Researcher: Which surface of uteroglobin does this antibody Fv cover?

Modeller: A mostly helical face, where nonpolar side chains lie among polar and acidic ones. Every structure and outcome here reflects a computed view of the interface, not a laboratory measurement.

Researcher: These are the starting sequences, numbered sequentially along each chain.

Target: MKLTIAIVLVTLTLFCRPASTEVCPSLLYVLGNLIAGTPSSFEATLEPFSPDEDMKEATSQLKTLVDTLSPKAKDSMLELMMKIIQSPECA

Starting design: VH: EVQLQQSGPGLVKPSQTLSLTCAISGDSIDELGSIWNWIRQSPSRGLEWLGRTIYLGRFLNDYAVSVKSRITINPDTSKNQFSLQLNSVTPEDTAVYYCARLLFEQKGPSVTVGIDVWGQGTMVTVSS VL: QAVVTQPASVSGSPGQSITISCTGTSSNIGRSNYISWYQQHPGKAPKLIIYEVSKRPSGISYRFSGSKSGNTASLTISGLQAEDEANYYCSSGAFRPSFGGGTKVTVL

Here is the predicted structure of the unmutated complex.
């Protein structure tokens, strides 16, 4: 649990840098599908970025891990994600 | 074609609760990434965003600071509707209230965002 | 006070081009792509005419164009027609939109 949360938070930090507001809606779309989507809907959000096979395997393993989280843990991740994208840097 | 049909009373007494409902046709309230808003318009405040709900496996709400202590937005998936509840109203809450869809769709590597569908509006007067 | 500022009114003659400004800060206009414009005729709901600074929804006339320079976004209506007489609102922000005070366009 703690390691999984740490991995997700590190991933969010790396993708949610405050340098530009243009990426925030795209990131919400991808992360929303990661947490609440199906494996196929999540994979579809990645296809426009042309991931290689190693990237696809890594993100597939991440999706599998996220799908094992409790409903409360997923809700907490969604709440935190919404707070991040509603910040002035992303609004 | 997506359409939003509003209903609710047009006269509310001070200190009571304003309640409005928005029925959605041509779209599903619980489609992943769907975003549904309430916006009001008055001569003194112009257009004012009040809040929204977004479906990301569950509904997540966000409200304008000015009304956050008094507002609730309630989605109802069985009726494909969402409602506005605004408590403890005063005459300053007199406005035309609109429900609206915020378009949120992936288009290649980018995402389209914009309020593209509005309900017909409901004039709500808060008066003794 | 509105986060973004519009002139109260703009007028023009049929066939002319007019421009409506929407002025803010670097954070809500200058560096933002989430700027929209809405047309509202009396008694009607607002209608989206421009989103993401310069994009037109399907069904919106090419006479409407949007642009941004510095901290000012602009809506331009070319070939002004009587039906363009309405109120026009800009908004800033993707998920928490803030609206300008509106501009009344009068066709002379």
């Amino acid at each position: 649990m703690k390691l999984t949360i740490a991995i997700v938070l590190v991933t969010l930090t790396l993708f949610c840098r405050p340098a530009s507001t243009e990426v925030c809606p795209s990131l919400l779309y991808v992360l929303g599908n990661l947490i609440a989507g199906t494996p196929s809907s999540f994979e579809a959000t990645l296809e426009p970025f042309s991931p290689d096979e190693d990237m696809k395997e890594a993100t597939s393993q991440l999706k599998t891990l996220v799908d094992t989280l409790s409903p409360k843990a997923k809700d907490s991740m969604l709440e935190l994600m919404m707070k991040i994208i509603q910040s002035p840097e992303c609004a | 074609e997506v359409q939003l049909q509003q209903s609710g009373p047009g006269l509310v007494k001070p200190s009571q609760t304003l309640s409005l409902t928005c029925a959605i046709s041509g779209d599903s309230i619980d489609e992943l990434g769907s975003i549904w808003n309430w916006i009001r318009q008055s001569p003194s405040r112009g257009l004012e965003w009040l809040g929204r709900t977004i479906y990301l496996g569950r509904f997540l709400n966000d409200y304008a600071v000015s009304v956050k202590s008094r507002i609730t937005i309630n989605p109802d998936t069985s009726k494909n509707q969402f409602s506005l509840q605004l408590n403890s109203v005063t005459p300053e809450d007199t406005a035309v209230y609109y429900c609206a869809r915020l378009l949120f769709e992936q288009k290649g590597p980018s995402v389209t965002v914009g309020i593209d569908v509005w309900g017909q509006g409901t004039m709500v007067t808060v008066s003794s | 006070q509105a986060v973004v500022t519009q002139p109260a009114s703009v007028s023009g003659s049929p066939g002319q081009s007019i421009t409506i400004s929407c002025t803010g800060t670097s954070s809500n206009i200058g560096r933002s792509n989430y700027i929209s414009w809405y047309q509202q005729h009396p008694g009607k709901a607002p209608k989206l005419i421009i989103y993401e600074v310069s994009k037109r929804p399907s069904g919106i006339s090419y006479r409407f164009s949007g642009s941004k320079s510095g901290n000012t976004a602009s809506l331009t209506i070319s070939g002004l027609q009587a039906e363009d007489e309405a109120n026009y609102y800009c908004s800033s922000g993707a998920f928490r939109p803030s609206f300008g005070g509106g501009t009344k366009v009068t066709v002379l």

What do heavy-chain Q106->R and V113->A do to binding?

Modeller: Q106 lies against target Y29 and T45, hydrogen-bonding to the latter's backbone, and V113 touches target P25. The pair is predicted to impair binding severely. No reliable pose emerges, so neither replacement can be singled out.

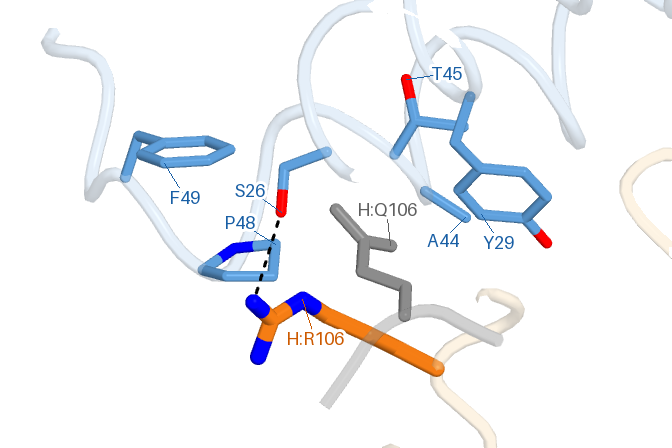
Heavy-chain Q106->R, with the old side chain gray, the new one orange, and target residues including Y29 and T45 blue. These views use one predicted model apiece and draw its polar contacts as dashes; the text follows the consensus of the predictions, so the two can differ.

Researcher: How do you rate heavy-chain F104->I with Q106->M?

Modeller: F104 covers target P25, L28 and Y29, while Q106 bonds to target T45. Very harmful, most likely, with no dependable pose predicted. Losing an aromatic ring and a polar amide together may cost too much.

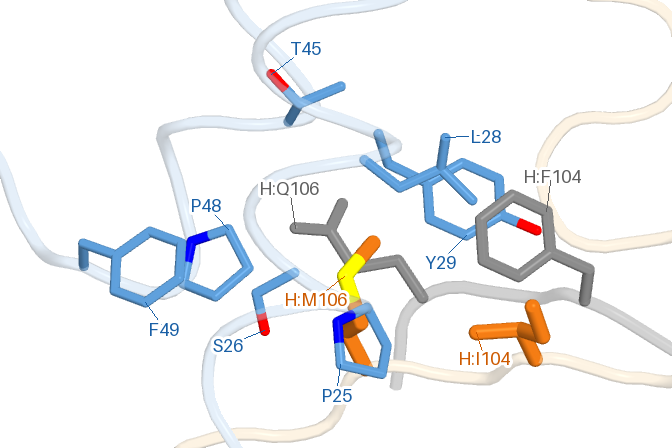
Heavy-chain F104->I and Q106->M near target P25, L28, Y29 and T45.

Researcher: Do light-chain S32->T and R96->N enhance affinity?

Modeller: S32 only grazes target T21, and R96 target Q86. No, predicted affinity is comparable. N96 bonds to the backbone of target I85 and Q86, but light-chain Y34 loses its bond to target E22, perhaps cancelling the gain.

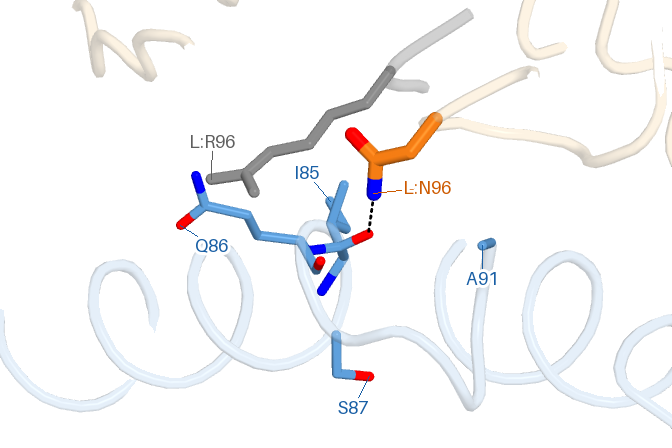
Light-chain R96->N beside target I85 and Q86.

Researcher: Would heavy-chain R58->K with light-chain F95->Y keep, gain or lose binding?

Modeller: R58 forms salt bridges with target D75 and E79, and F95 rests on target P25, L28 and I85. The variant is expected to lose binding heavily, and its placement is uncertain. Lysine's shorter reach or a hydroxyl in a nonpolar patch could be responsible. The starting sequence remains the working design.

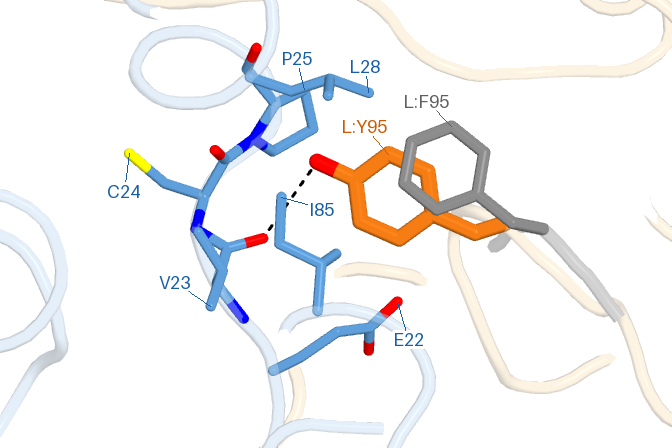
Light-chain F95->Y beside target P25, L28 and I85.

Researcher: What do heavy-chain G33->F and light-chain R96->N do?

Modeller: G33 has no lasting contact, and R96 brushes target Q86. Together they enhance predicted binding, and both enter the working design. F33 meets target Y29, G32 and M81, while N96 touches target A91. The ring plausibly fills space that glycine leaves empty, though its contribution is not isolated.

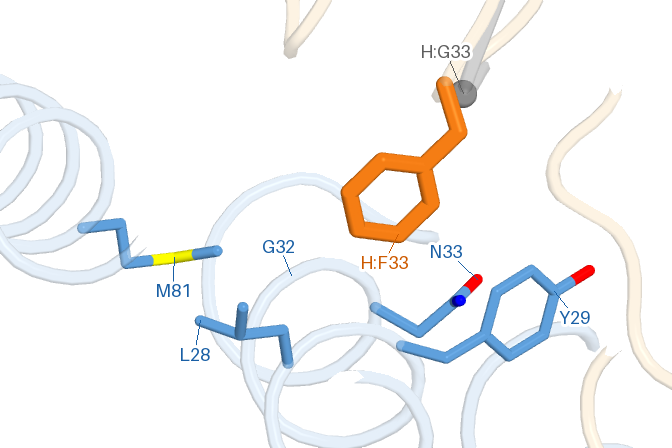
Heavy-chain G33->F among target Y29, G32 and M81.

Researcher: How do you rate heavy-chain K107->S with the light-chain reversal N96->R?

Modeller: K107 makes no steady contact, and N96 touches target A91. Harmful, the prediction suggests. R96 only skims target Q86, and heavy-chain F33 trades target M81 for L28. Asparagine may fit this edge better, but the serine could also matter.

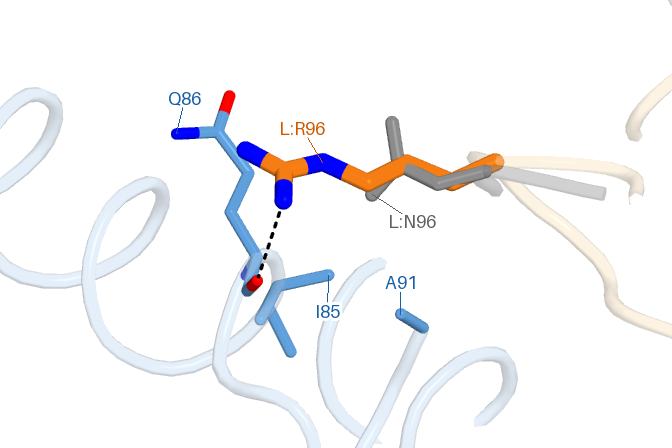
Light-chain N96->R near target I85, Q86 and A91.

Researcher: Does heavy-chain P109->G with light-chain S32->M improve on the working design?

Modeller: P109 sits against target P48 and F49, while S32 grazes target T21. No, computed affinity is comparable, so neither is kept. Both new residues make only glancing contacts, suggesting that proline's packing is not essential.

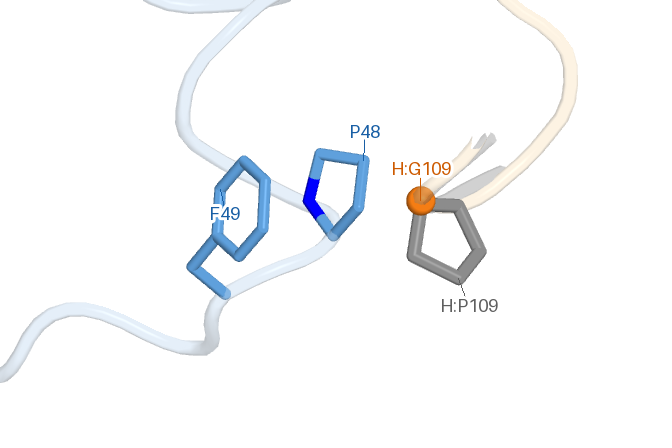
Heavy-chain P109->G beside target P48 and F49.

Researcher: Is heavy-chain Q106->S with light-chain A94->L expected to keep, gain or lose binding?

Modeller: Q106 spans target Y29 and T45, and A94 lightly touches target P25, C90 and A91. It is expected to lose binding. S106 retains Y29 but appears too short for T45. L94 settles on target P25 while light-chain F95 loses that contact, so the added bulk may merely displace a neighbour.

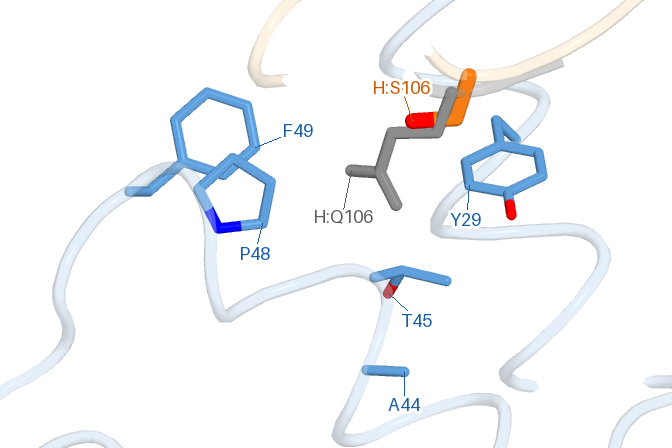
Heavy-chain Q106->S near target Y29 and T45.

Researcher: Explain what heavy-chain L60->M and Q106->R do.

Modeller: L60 contacts target L78 and M82, and Q106 target Y29 and T45. The pair impairs modelled binding. M60 adds target E79, and R106 keeps Y29 and the T45 backbone bond but packs less against T45. Heavy-chain F33 loses target M81 and heavy-chain P109 loses target P48, so arginine may unsettle its surroundings.

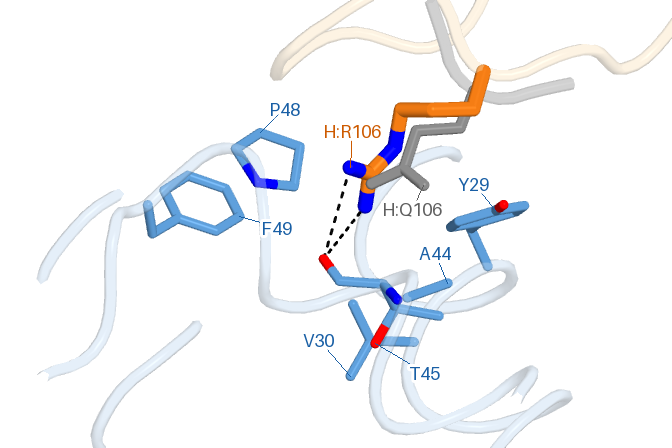
Heavy-chain Q106->R near target Y29, T45 and P48.

Researcher: How would you rate heavy-chain N61->F with light-chain S32->T?

Modeller: N61 and S32 just reach target M82 and T21, respectively. Most likely beneficial, by the prediction, and both join the working design. F61 remains peripheral, while T32 hydrogen-bonds to target T21. That bond may help, but it is absent from the earlier, neutral threonine variant, so context seems to matter.

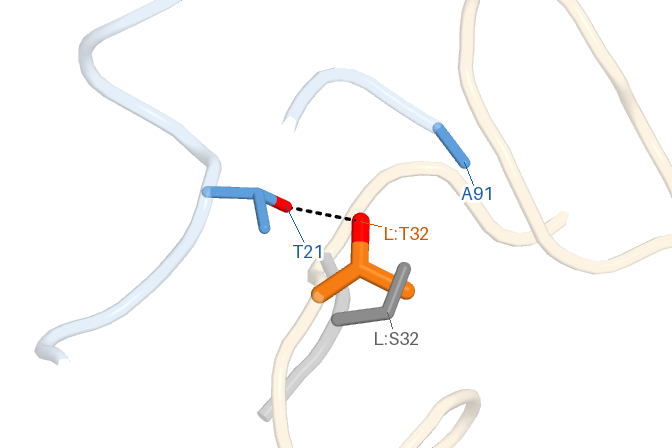
Light-chain S32->T beside target T21 and A91.

Researcher: Do light-chain T32->H and N96->G enhance affinity?

Modeller: T32 bonds to target T21, and N96 now bonds to the backbone of target I85. No, predicted affinity is diminished. H32 only brushes target E22, and G96 has no stable contact. Losing both hydrogen bonds is a plausible cause.

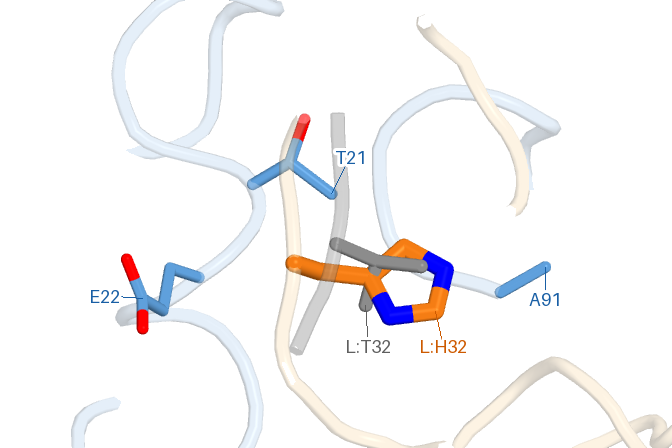
Light-chain T32->H near target T21 and E22.

Researcher: Would heavy-chain F33->Y with L56->K keep, gain or lose binding?

Modeller: F33 lies against target Y29, G32 and M81, and L56 against target L78. A large loss is predicted, without a trustworthy pose. Both replacements bring polar groups to largely nonpolar contacts, where shedding water may be costly.

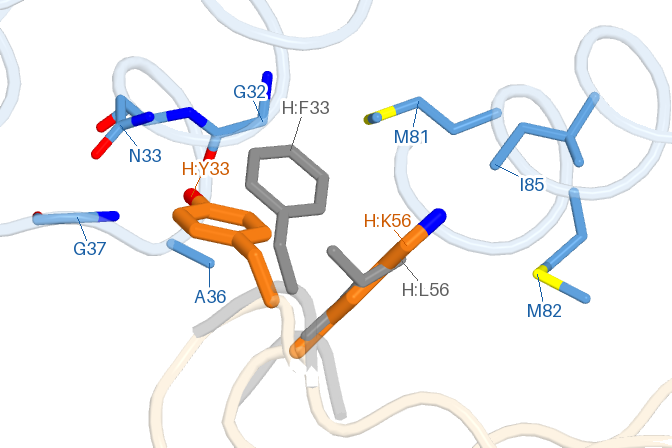
Heavy-chain F33->Y and L56->K, laid onto the earlier design's pose, near target G32, M81 and M82.

Researcher: What do heavy-chain W36->R and L60->M do to binding?

Modeller: W36 has no persistent target contact, and L60 now touches only target M82. They enhance predicted binding, and both are carried forward. M60 stretches across target L78, E79 and M82, which may suit its flexible chain, while R36 makes no steady contact. Methionine makes the same contacts in the poorer variant with heavy-chain Q106->R, so they do not fully explain the gain.

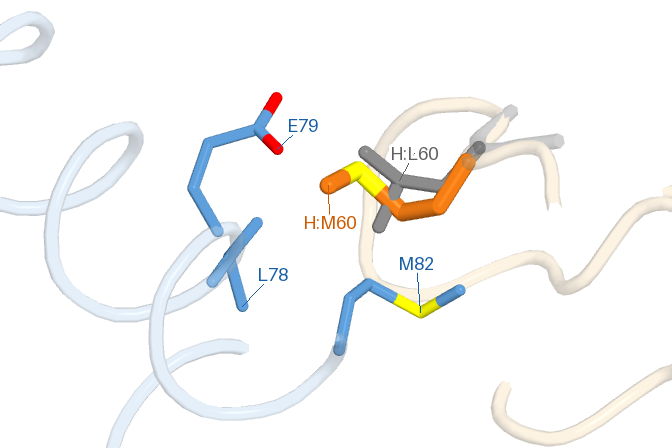
Heavy-chain L60->M beside target L78, E79 and M82.

Researcher: How do you rate light-chain N33->T with N96->T?

Modeller: Light-chain N33 bonds to target E22 through both backbone and side chain, and N96 to the backbone of target I85. Neutral, most likely, in the prediction, so neither is kept. T33 still touches E22, but those bonds vanish, as does one from light-chain R31 to target P88. The contacts do not explain this tolerance.

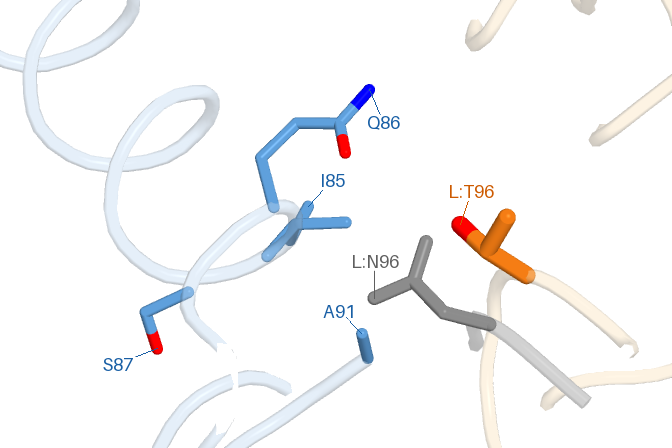
Light-chain N96->T near target I85, Q86 and A91.

Researcher: Do heavy-chain F61->L and F104->M enhance affinity?

Modeller: F61 skims target M82, and F104 covers target P25, L28 and Y29. No, modelled affinity is comparable, and the working design stands. L61 stays peripheral, M104 retains P25 and Y29, and heavy-chain D62 gains target M82. Methionine may supply enough nonpolar surface to stand in for the ring.

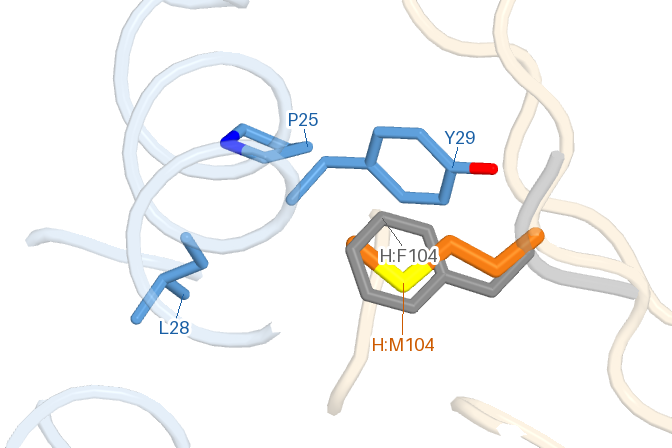
Heavy-chain F104->M beside target P25, L28 and Y29.

Researcher: Which design is best overall?

Modeller: The one carrying heavy-chain G33->F, W36->R, L60->M and N61->F with light-chain S32->T and R96->N. Its predicted binding is far better than the starting design's, and its interface is modelled with confidence.

Final design: VH: EVQLQQSGPGLVKPSQTLSLTCAISGDSIDELFSIRNWIRQSPSRGLEWLGRTIYLGRFMFDYAVSVKSRITINPDTSKNQFSLQLNSVTPEDTAVYYCARLLFEQKGPSVTVGIDVWGQGTMVTVSS VL: QAVVTQPASVSGSPGQSITISCTGTSSNIGRTNYISWYQQHPGKAPKLIIYEVSKRPSGISYRFSGSKSGNTASLTISGLQAEDEANYYCSSGAFNPSFGGGTKVTVL

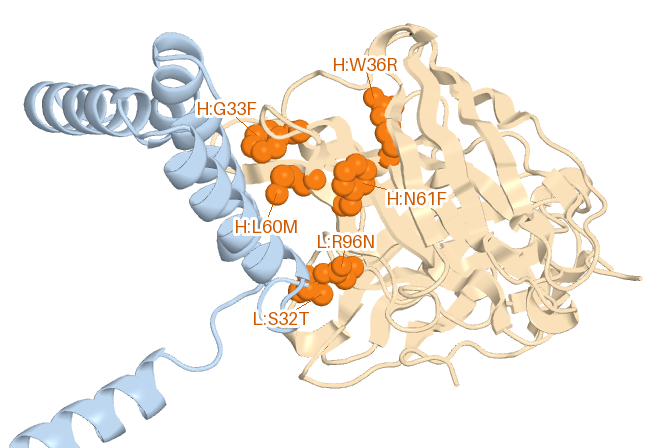
The final complex, with the target pale blue, the binder pale orange, and side chains that differ from the start as orange spheres.

Researcher: What does this target want from a binder?

Modeller: The predictions favor nonpolar cover over two patches. Around target P25, L28 and Y29, that comes from heavy-chain F33, F104, V111 and V113 and light-chain Y34 and F95, with methionine apparently tolerated at heavy-chain 104. Across target L78 and M82, it comes from heavy-chain I54, L56 and M60.

Around those patches they favor polar partners: heavy-chain R58 for target D75, heavy-chain D62 for target Q86, heavy-chain Q106 for target T45, and light-chain T32 for target T21. Light-chain 33 and 96 accept asparagine or threonine.

They argue against adding hydroxyls or charges to the nonpolar contacts, and against replacing heavy-chain Q106, since every variant doing so fares worse. Because the replacements come in pairs, each single-position preference remains an inference.